# Side-chain replacements in a nanobody against a HEAT repeat protein

The target is a HEAT repeat-containing protein from Achromobacter sp. MFA1 R4, or possibly one domain of it.

Target sequence: MANLYTKSEIERLLGSTDRSVVADALLNLCFNSDDPEWILDKCIQAIKDGGDDEIKGLAITCIGHVARMHKRIDRNRVMPILDRELDNPVLSGRAQDALDDIDQFVE

Starting nanobody, numbered sequentially along the chain: EVQLVESGGGLVQAGGSLRLSCVASGITDGLIAMAWYRQPPGNERDWVATILDDFTLYADSVKGRFTVSRDNAKNTLYLQMNSLEPEDTATYYCWDYGRLIWGQGTLVTVSS

In silico complex, binder last:
Amino acid sequence: MANLYTKSEIERLLGSTDRSVVADALLNLCFNSDDPEWILDKCIQAIKDGGDDEIKGLAITCIGHVARMHKRIDRNRVMPILDRELDNPVLSGRAQDALDDIDQFVE
Amino acid sequence: EVQLVESGGGLVQAGGSLRLSCVASGITDGLIAMAWYRQPPGNERDWVATILDDFTLYADSVKGRFTVSRDNAKNTLYLQMNSLEPEDTATYYCWDYGRLIWGQGTLVTVSS
């Protein structure tokens, strides 16, 4: 059941070794929180800590969603992360899409 | 009022295929972050697949056999299920992460 979770519950779920639990947590935090700075923090953490490129790809895609929905993003925090992923051939397309969303939607 | 209605379930032999549909009504901004879940008889609801924009992610148990897709002109989410196995027997639900709504489910029974 993907009901609303507290921030503490989400943070615990993001620490799971079960990829499906982590993915569900990322989608819930991205779409069901009104705290874009917290969302960004958790997405960056998932990219830095991610054990596989699928979870990193989801977190990168969520950053693009933050840009589209909230129109505000701390570029100083996110740009180094996304720029680094441009060097990952699996994730570079995702990273470029997120950078394009930031450029298009963030004031 | 936003509603999700699944269809396409039924009885199928192992090795067969089914395509599930989840039609959304009452929406104006498309299907953005959607998932398929399934509930085997007597068990918890398990995640199957997620689609966010053009990003897709699958549970290991279905990877390579199932494909999630979306047609926003029809407000419809799809699940193509190939090489079905008896353990795929479940009620399948679509879930909308942004709107926090479930469909009512469609039953898939895979016989050996």

All structures and binding changes described here are computational predictions, not experimental observations.

## CDR3 and its surroundings

The starting nanobody serves as the reference until a mutant outperforms it. The first mutant is Y97R/G98A, in CDR3. The binder's Tyr97 hydrogen-bonds to the target's Asp24, packs against Leu27 and Asn28, and uses its backbone to bond with Asn32, while Gly98 only grazes Phe31 and Asn32. The calculation strongly disfavors this mutant and cannot place it reliably on the target. A flexible, charged arginine may be a poor substitute for a ring lying on leucine, though the alanine could also contribute.

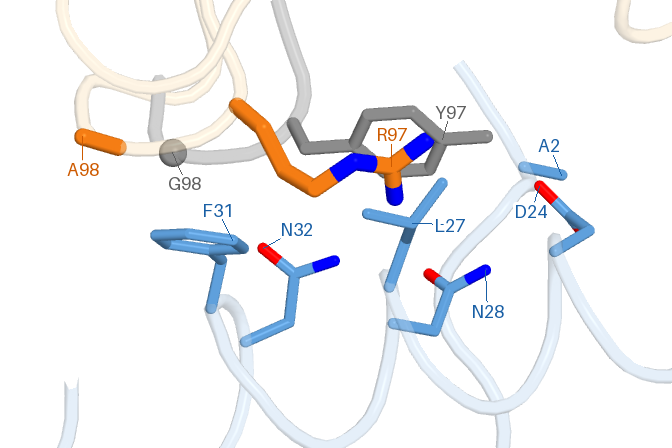
Y97R/G98A near the target's Asp24, Leu27, Asn28 and Phe31, with old side chains in gray, new ones in orange and target residues in blue. These views use one predicted model apiece and draw its polar contacts as dashes; a bond that most other predictions lack is treated as absent in the text.

D54Y/Y97V changes the same tyrosine along with CDR2's Asp54, which forms a salt bridge with the target's Arg94 while lying near its like-charged Asp97. The result is a large predicted loss. Again no dependable binding arrangement emerges. Tyrosine cannot form the salt bridge and valine lacks the ring's reach, so either replacement could be responsible.

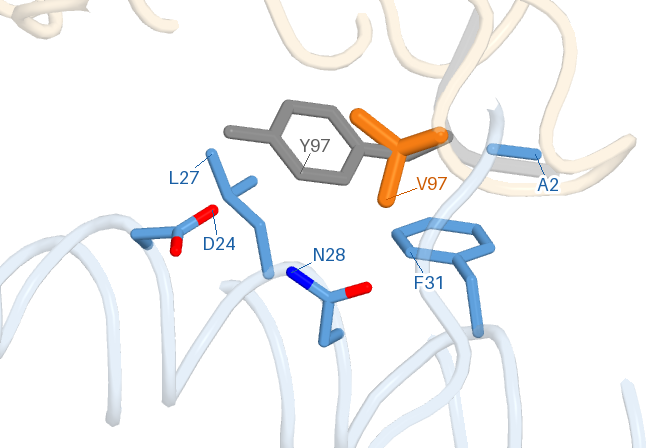
Y97V beside the target's Asp24, Leu27, Asn28 and Phe31.

A59Y/Y97F enlarges CDR2's Ala59, which has no consistent target contact, and removes the Tyr97 hydroxyl from beside the target's Asp24. This is predicted to impair binding severely. The new Tyr59 only brushes the target's Ser20, and Phe97 packs on Leu27 and Phe31 without the former hydrogen bonds. The binder's Tyr58 also loses its backbone bond to the target's Arg19. Lost polar anchoring at both sites is a plausible cause.

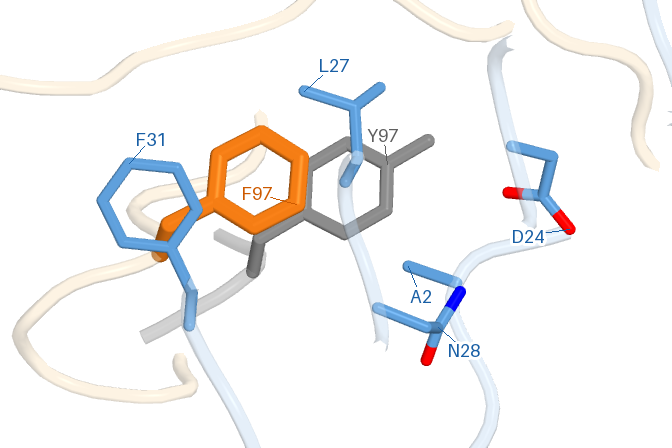
Y97F among the target's Asp24, Leu27, Asn28 and Phe31.

G98R/L100Q replaces CDR3's Gly98, at the edge of the target's Phe31 and Asn32, and Leu100, which rests on Leu4 and Asn32. The pair brings a predicted gain and becomes the reference. Arg98 packs on Phe31, Gln100 meets the target's Asn3, and the nanobody shifts position. Its framework Tyr37 now packs on the target's Leu4 and Asp24 and hydrogen-bonds to Asn28, although Ile32, Leu52 and Phe55 of the binder give up some packing. The benefit may come from this reseating, and neither replacement can be credited alone.

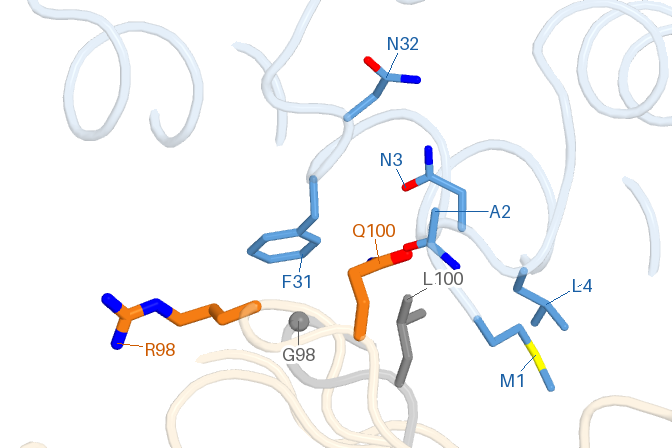
G98R/L100Q with the target's Asn3, Leu4, Phe31 and Asn32.

## CDR2, CDR1 and the surface around the target's Phe31

L52F/D53E lengthens neighboring CDR2 side chains. Leu52 lies against the target's Phe31 and His65, and Asp53 hydrogen-bonds to His65 and forms a salt bridge with Arg68. The calculation disfavors the pair. Phe52 spreads over the target's Leu27, Cys30, Phe31, Leu58, Thr61 and His65, while Glu53 keeps the salt bridge but loses the histidine bond. The broader packing may come at the expense of a precise polar fit.

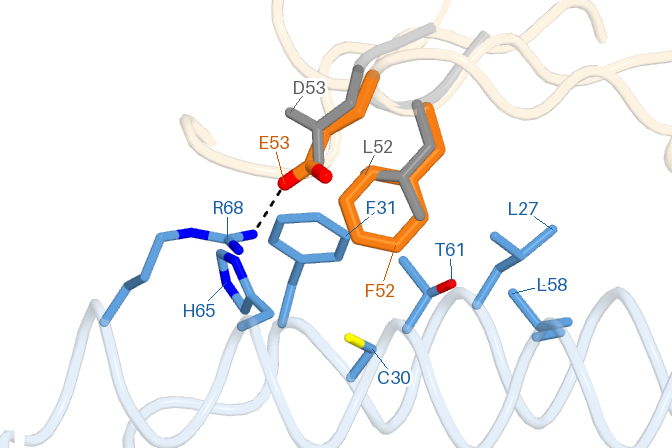
L52F/D53E facing the target's Leu27, Phe31, Thr61, His65 and Arg68.

L52I/Y97W alters the binder's Leu52, on the target's Phe31 and His65, and Tyr97, which in this reference packs on Leu27, Asn28 and Phe31. A large loss is predicted. Ile52 touches Phe31 and Thr61, and Trp97 extends to the target's Ala2, but the binder's Tyr37 loses its packing on Leu4 and Asp24 and its bond to Asn28. The bulkier indole may push the framework away.

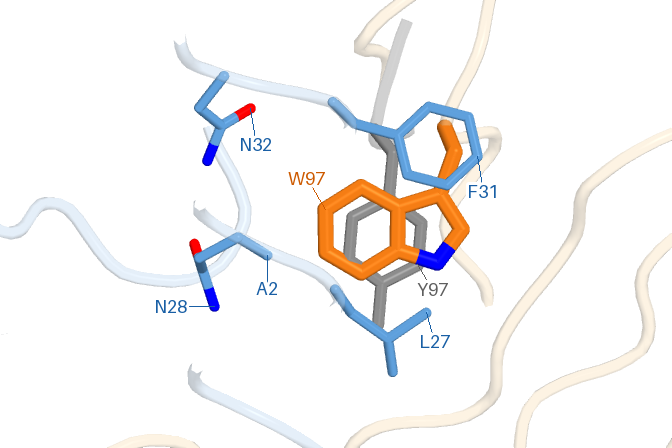
Y97W against the target's Ala2, Leu27, Asn28 and Phe31.

M34V replaces a CDR1 methionine that makes no lasting contact with the target. It is predicted to improve binding and is carried into the reference. Val34 makes no such contact either, though the binder's Asp53 gains packing on the target's His65. This position usually faces a nanobody's core, so valine may adjust how the loops are supported, but the contacts offer little explanation.

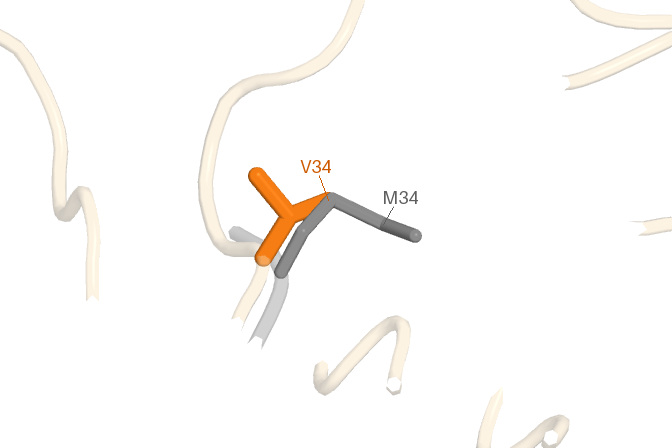
M34V, with no target residue close enough to be drawn.

Next comes L52F alone, where the binder's leucine now touches the target's Phe31, Thr61 and His65. This gives a predicted loss. The ring adds contacts with Leu27, Cys30 and Leu58, yet the binder's Asp53 loses both its hydrogen bond and its packing with His65. Phenylalanine can therefore disturb its neighbor even when that neighbor is unchanged, probably through its bulk. More contact need not mean a better fit.

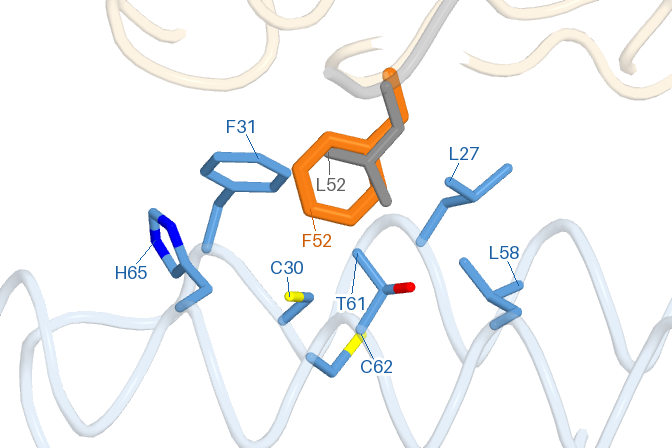
L52F surrounded by the target's Leu27, Cys30, Phe31, Leu58, Thr61 and His65.

T50I/F55Y changes CDR2's Thr50, which rests on the target's Leu27, and Phe55, which lies against Arg94. The mutant is predicted to impair binding. Ile50 stays on Leu27, while Tyr55 bonds to the backbone of the target's Glu54 and packs on Gly57, Leu58 and Arg94. The binder's Trp47 and Leu52 also gain contacts, but its Tyr37 loses those with Leu4, Asp24 and Asn28. The gains around CDR2 apparently fail to repay that cost in the framework.

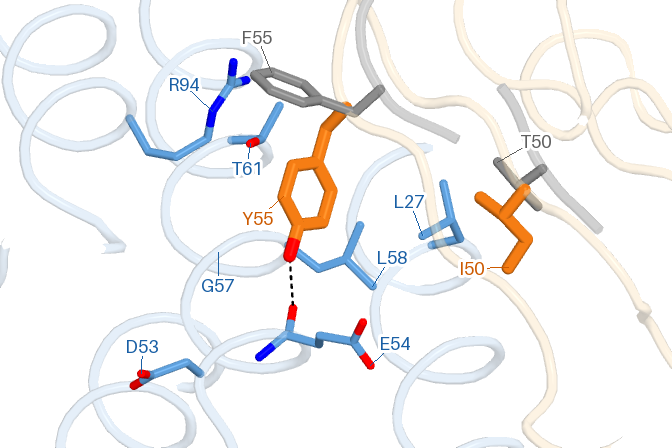
T50I/F55Y near the target's Leu27, Glu54, Gly57, Leu58 and Arg94.

## CDR3 over the target's Leu27 and Asn28

Y97F by itself removes only the hydroxyl from the binder ring that covers the target's Leu27, Asn28 and Phe31. It is disfavored by the calculation. Phe97 touches the same residues, and the tyrosine shows no hydrogen bond in this reference, so the contacts leave the difference unexplained.

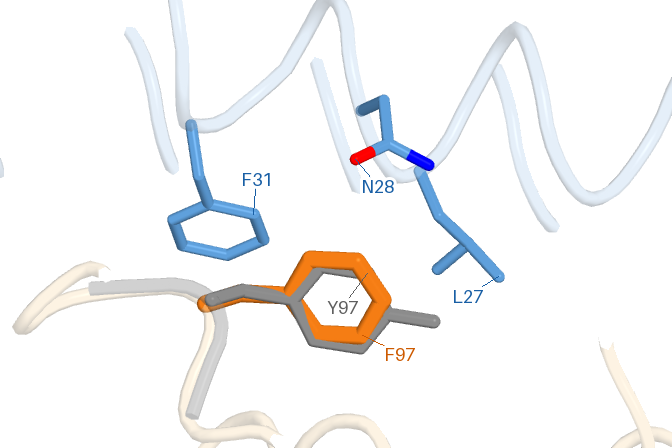
Y97F over the target's Leu27, Asn28 and Phe31.

Y97T takes the ring off that same patch and substitutes a short side chain with a hydroxyl. The predicted loss is large. Thr97 reaches only Phe31, and the binder's Tyr37 again loses its hold on the target's Leu4, Asp24 and Asn28. Hydrogen bonds gained from the binder's Tyr58 backbone to Arg19 and from Gln100 to Asn32 do not compensate. The ring seems to fill space on which the nearby framework contacts depend.

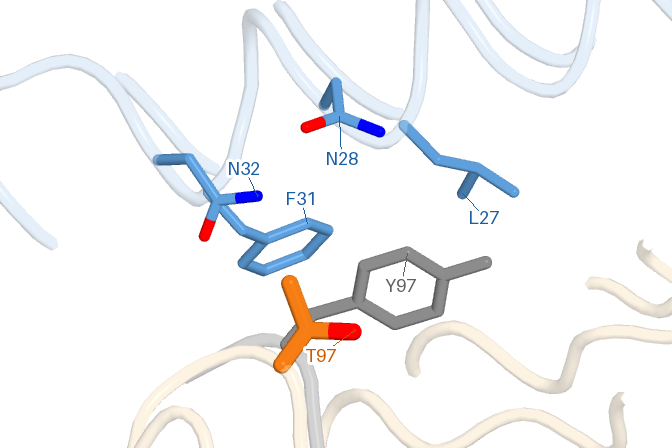
Y97T beside the target's Leu27, Asn28, Phe31 and Asn32.

## The loops between the target's Leu27 and Arg94

L52F/D53E returns, this time with Val34 present. The binder's Leu52 touches the target's Phe31, Thr61 and His65, and Asp53 engages His65 and Arg68. The outcome is a predicted loss. Phe52 packs broadly and Glu53 retains the Arg68 salt bridge, but neither contacts His65, which may explain the result. Since L52F is also disfavored alone, the glutamate's share is unclear.

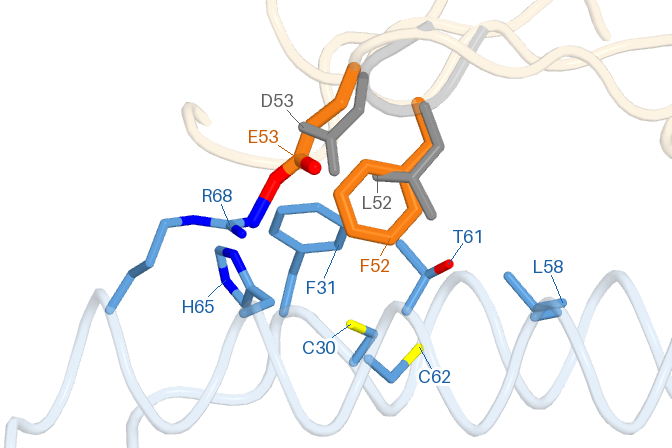
L52F/D53E near the target's Phe31, Leu58, Thr61, His65 and Arg68.

L52I/F55L reshapes that same leucine and replaces the binder's Phe55, which lies on the target's Arg94. The calculation favors this mutant, making it the reference. Ile52 keeps the leucine's partners and adds Leu27, while Leu55 settles on the target's Leu58. The binder's Asp54 regains its salt bridge to Arg94, despite approaching the target's Asp97. The binder's Leu57 also reaches Leu27, though its Tyr97 leaves Asn28. Compact aliphatic side chains may fit these helices better and leave Arg94 free to pair, but the individual effects are not separated.

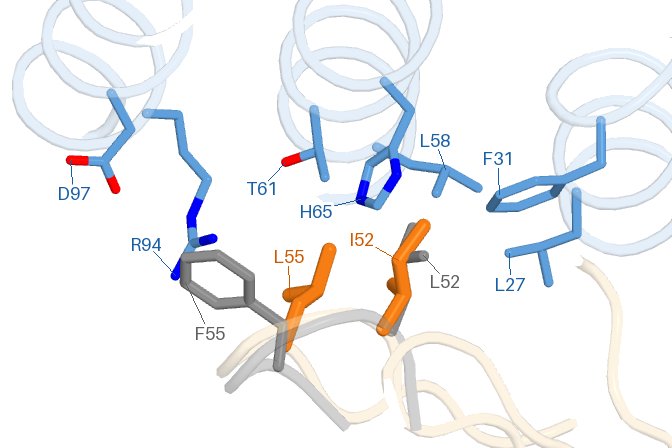
L52I/F55L among the target's Leu27, Phe31, Leu58, Thr61, His65 and Arg94.

L57V/Y97W shortens CDR2's Leu57, which touches the target's Leu27, Glu54 and Leu58, and enlarges Tyr97, now on Leu27 and Phe31. It is predicted to impair binding greatly. Val57 retains only Leu58. Trp97 adds Ala2 and Asn28, and some contacts form elsewhere, but the binder's Tyr37 loses its packing on Asp24 and its bond to Asn28. Both tryptophan mutants disturb Tyr37, which suggests crowding, although the valine may add to the loss.

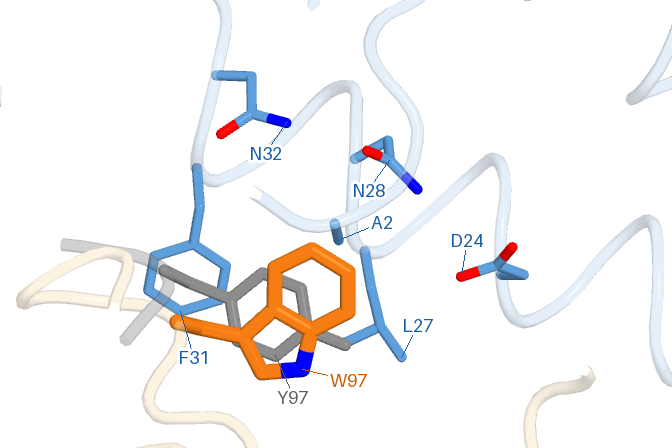
Y97W near the target's Ala2, Asp24, Leu27, Asn28 and Phe31.

Y97R/R98Q replaces CDR3's Tyr97, on the target's Leu27 and Phe31, and Arg98, also on Phe31. The mutant is strongly disfavored by the calculation. As with the earlier arginine at position 97, no trustworthy complex results. Removing the ring from this hydrophobic patch is a likely cause, though Gln98 cannot be judged separately.

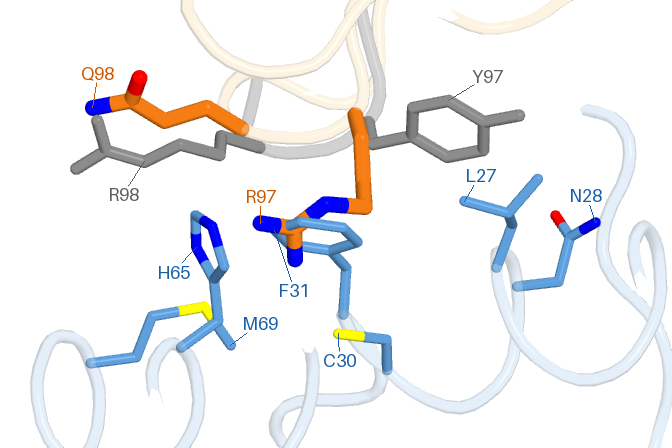
Y97R/R98Q laid onto the reference's pose, beside the target's Leu27, Asn28, Phe31 and His65.

A33V/D53E enlarges CDR1's Ala33, which sits against the target's Phe31, and CDR2's Asp53, the partner of His65 and Arg68. A large predicted loss follows. Val33 still touches Phe31, but Glu53 loses His65 and only skims Arg68. The binder's Ile52 also leaves Thr61 and His65, and Leu55 leaves Leu58. Added bulk at either replaced position may lift CDR2 off the surface.

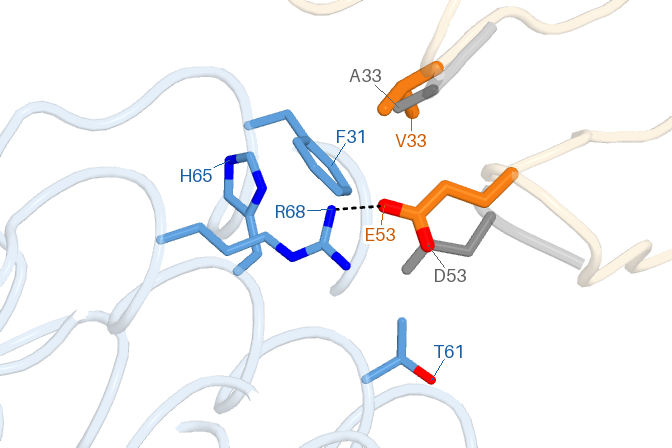
A33V/D53E with the target's Phe31, Thr61, His65 and Arg68.

## The whole interface

The best design carries M34V/L52I/F55L/G98R/L100Q. It shows a large predicted gain over the starting nanobody, and its interface is modelled with confidence.

Final sequence: EVQLVESGGGLVQAGGSLRLSCVASGITDGLIAVAWYRQPPGNERDWVATIIDDLTLYADSVKGRFTVSRDNAKNTLYLQMNSLEPEDTATYYCWDYRRQIWGQGTLVTVSS

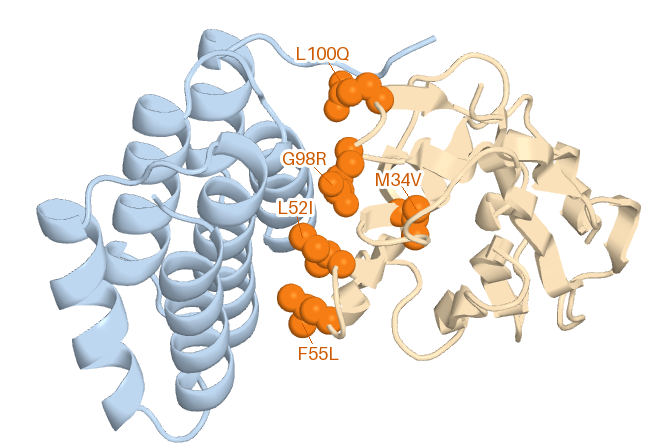
The final complex, with the target in pale blue, the binder in pale orange and side chains that differ from the start as orange spheres.

The predictions favor close coverage of the target's hydrophobic Leu27, Phe31 and Leu58. The binder's Tyr97 is the clearest requirement, since every mutant replacing it is disfavored, including phenylalanine alone. In CDR2, the favored combination is aliphatic, with Ile52, Leu55 and Leu57 beside a small Thr50. Ala33 and Arg98 also lie on Phe31. Arg98 is supported only together with Gln100, whereas Val34 helps on its own, away from the interface.

Around this center, the modelled complex relies on polar partners. The binder's Asp53 meets the target's His65 and Arg68, its Asp54 pairs with Arg94, and its Asp60 and Lys63 pair with the target's Arg19 and Glu54, respectively. The framework contributes too, with Trp47 packed along the target's Ser20 to Leu27 and Tyr37 hydrogen-bonded to Asp24 and Asn28.

The predictions argue against phenylalanine at binder position 52, and against shrinking, enlarging or charging position 97. Glutamate at 53 appears only in disfavored mutants, though never alone. Above all, they favor side chains that fit without displacing their neighbors: added packing repeatedly fails to pay off when the binder's Tyr37 or Asp53 loses its hold on the target.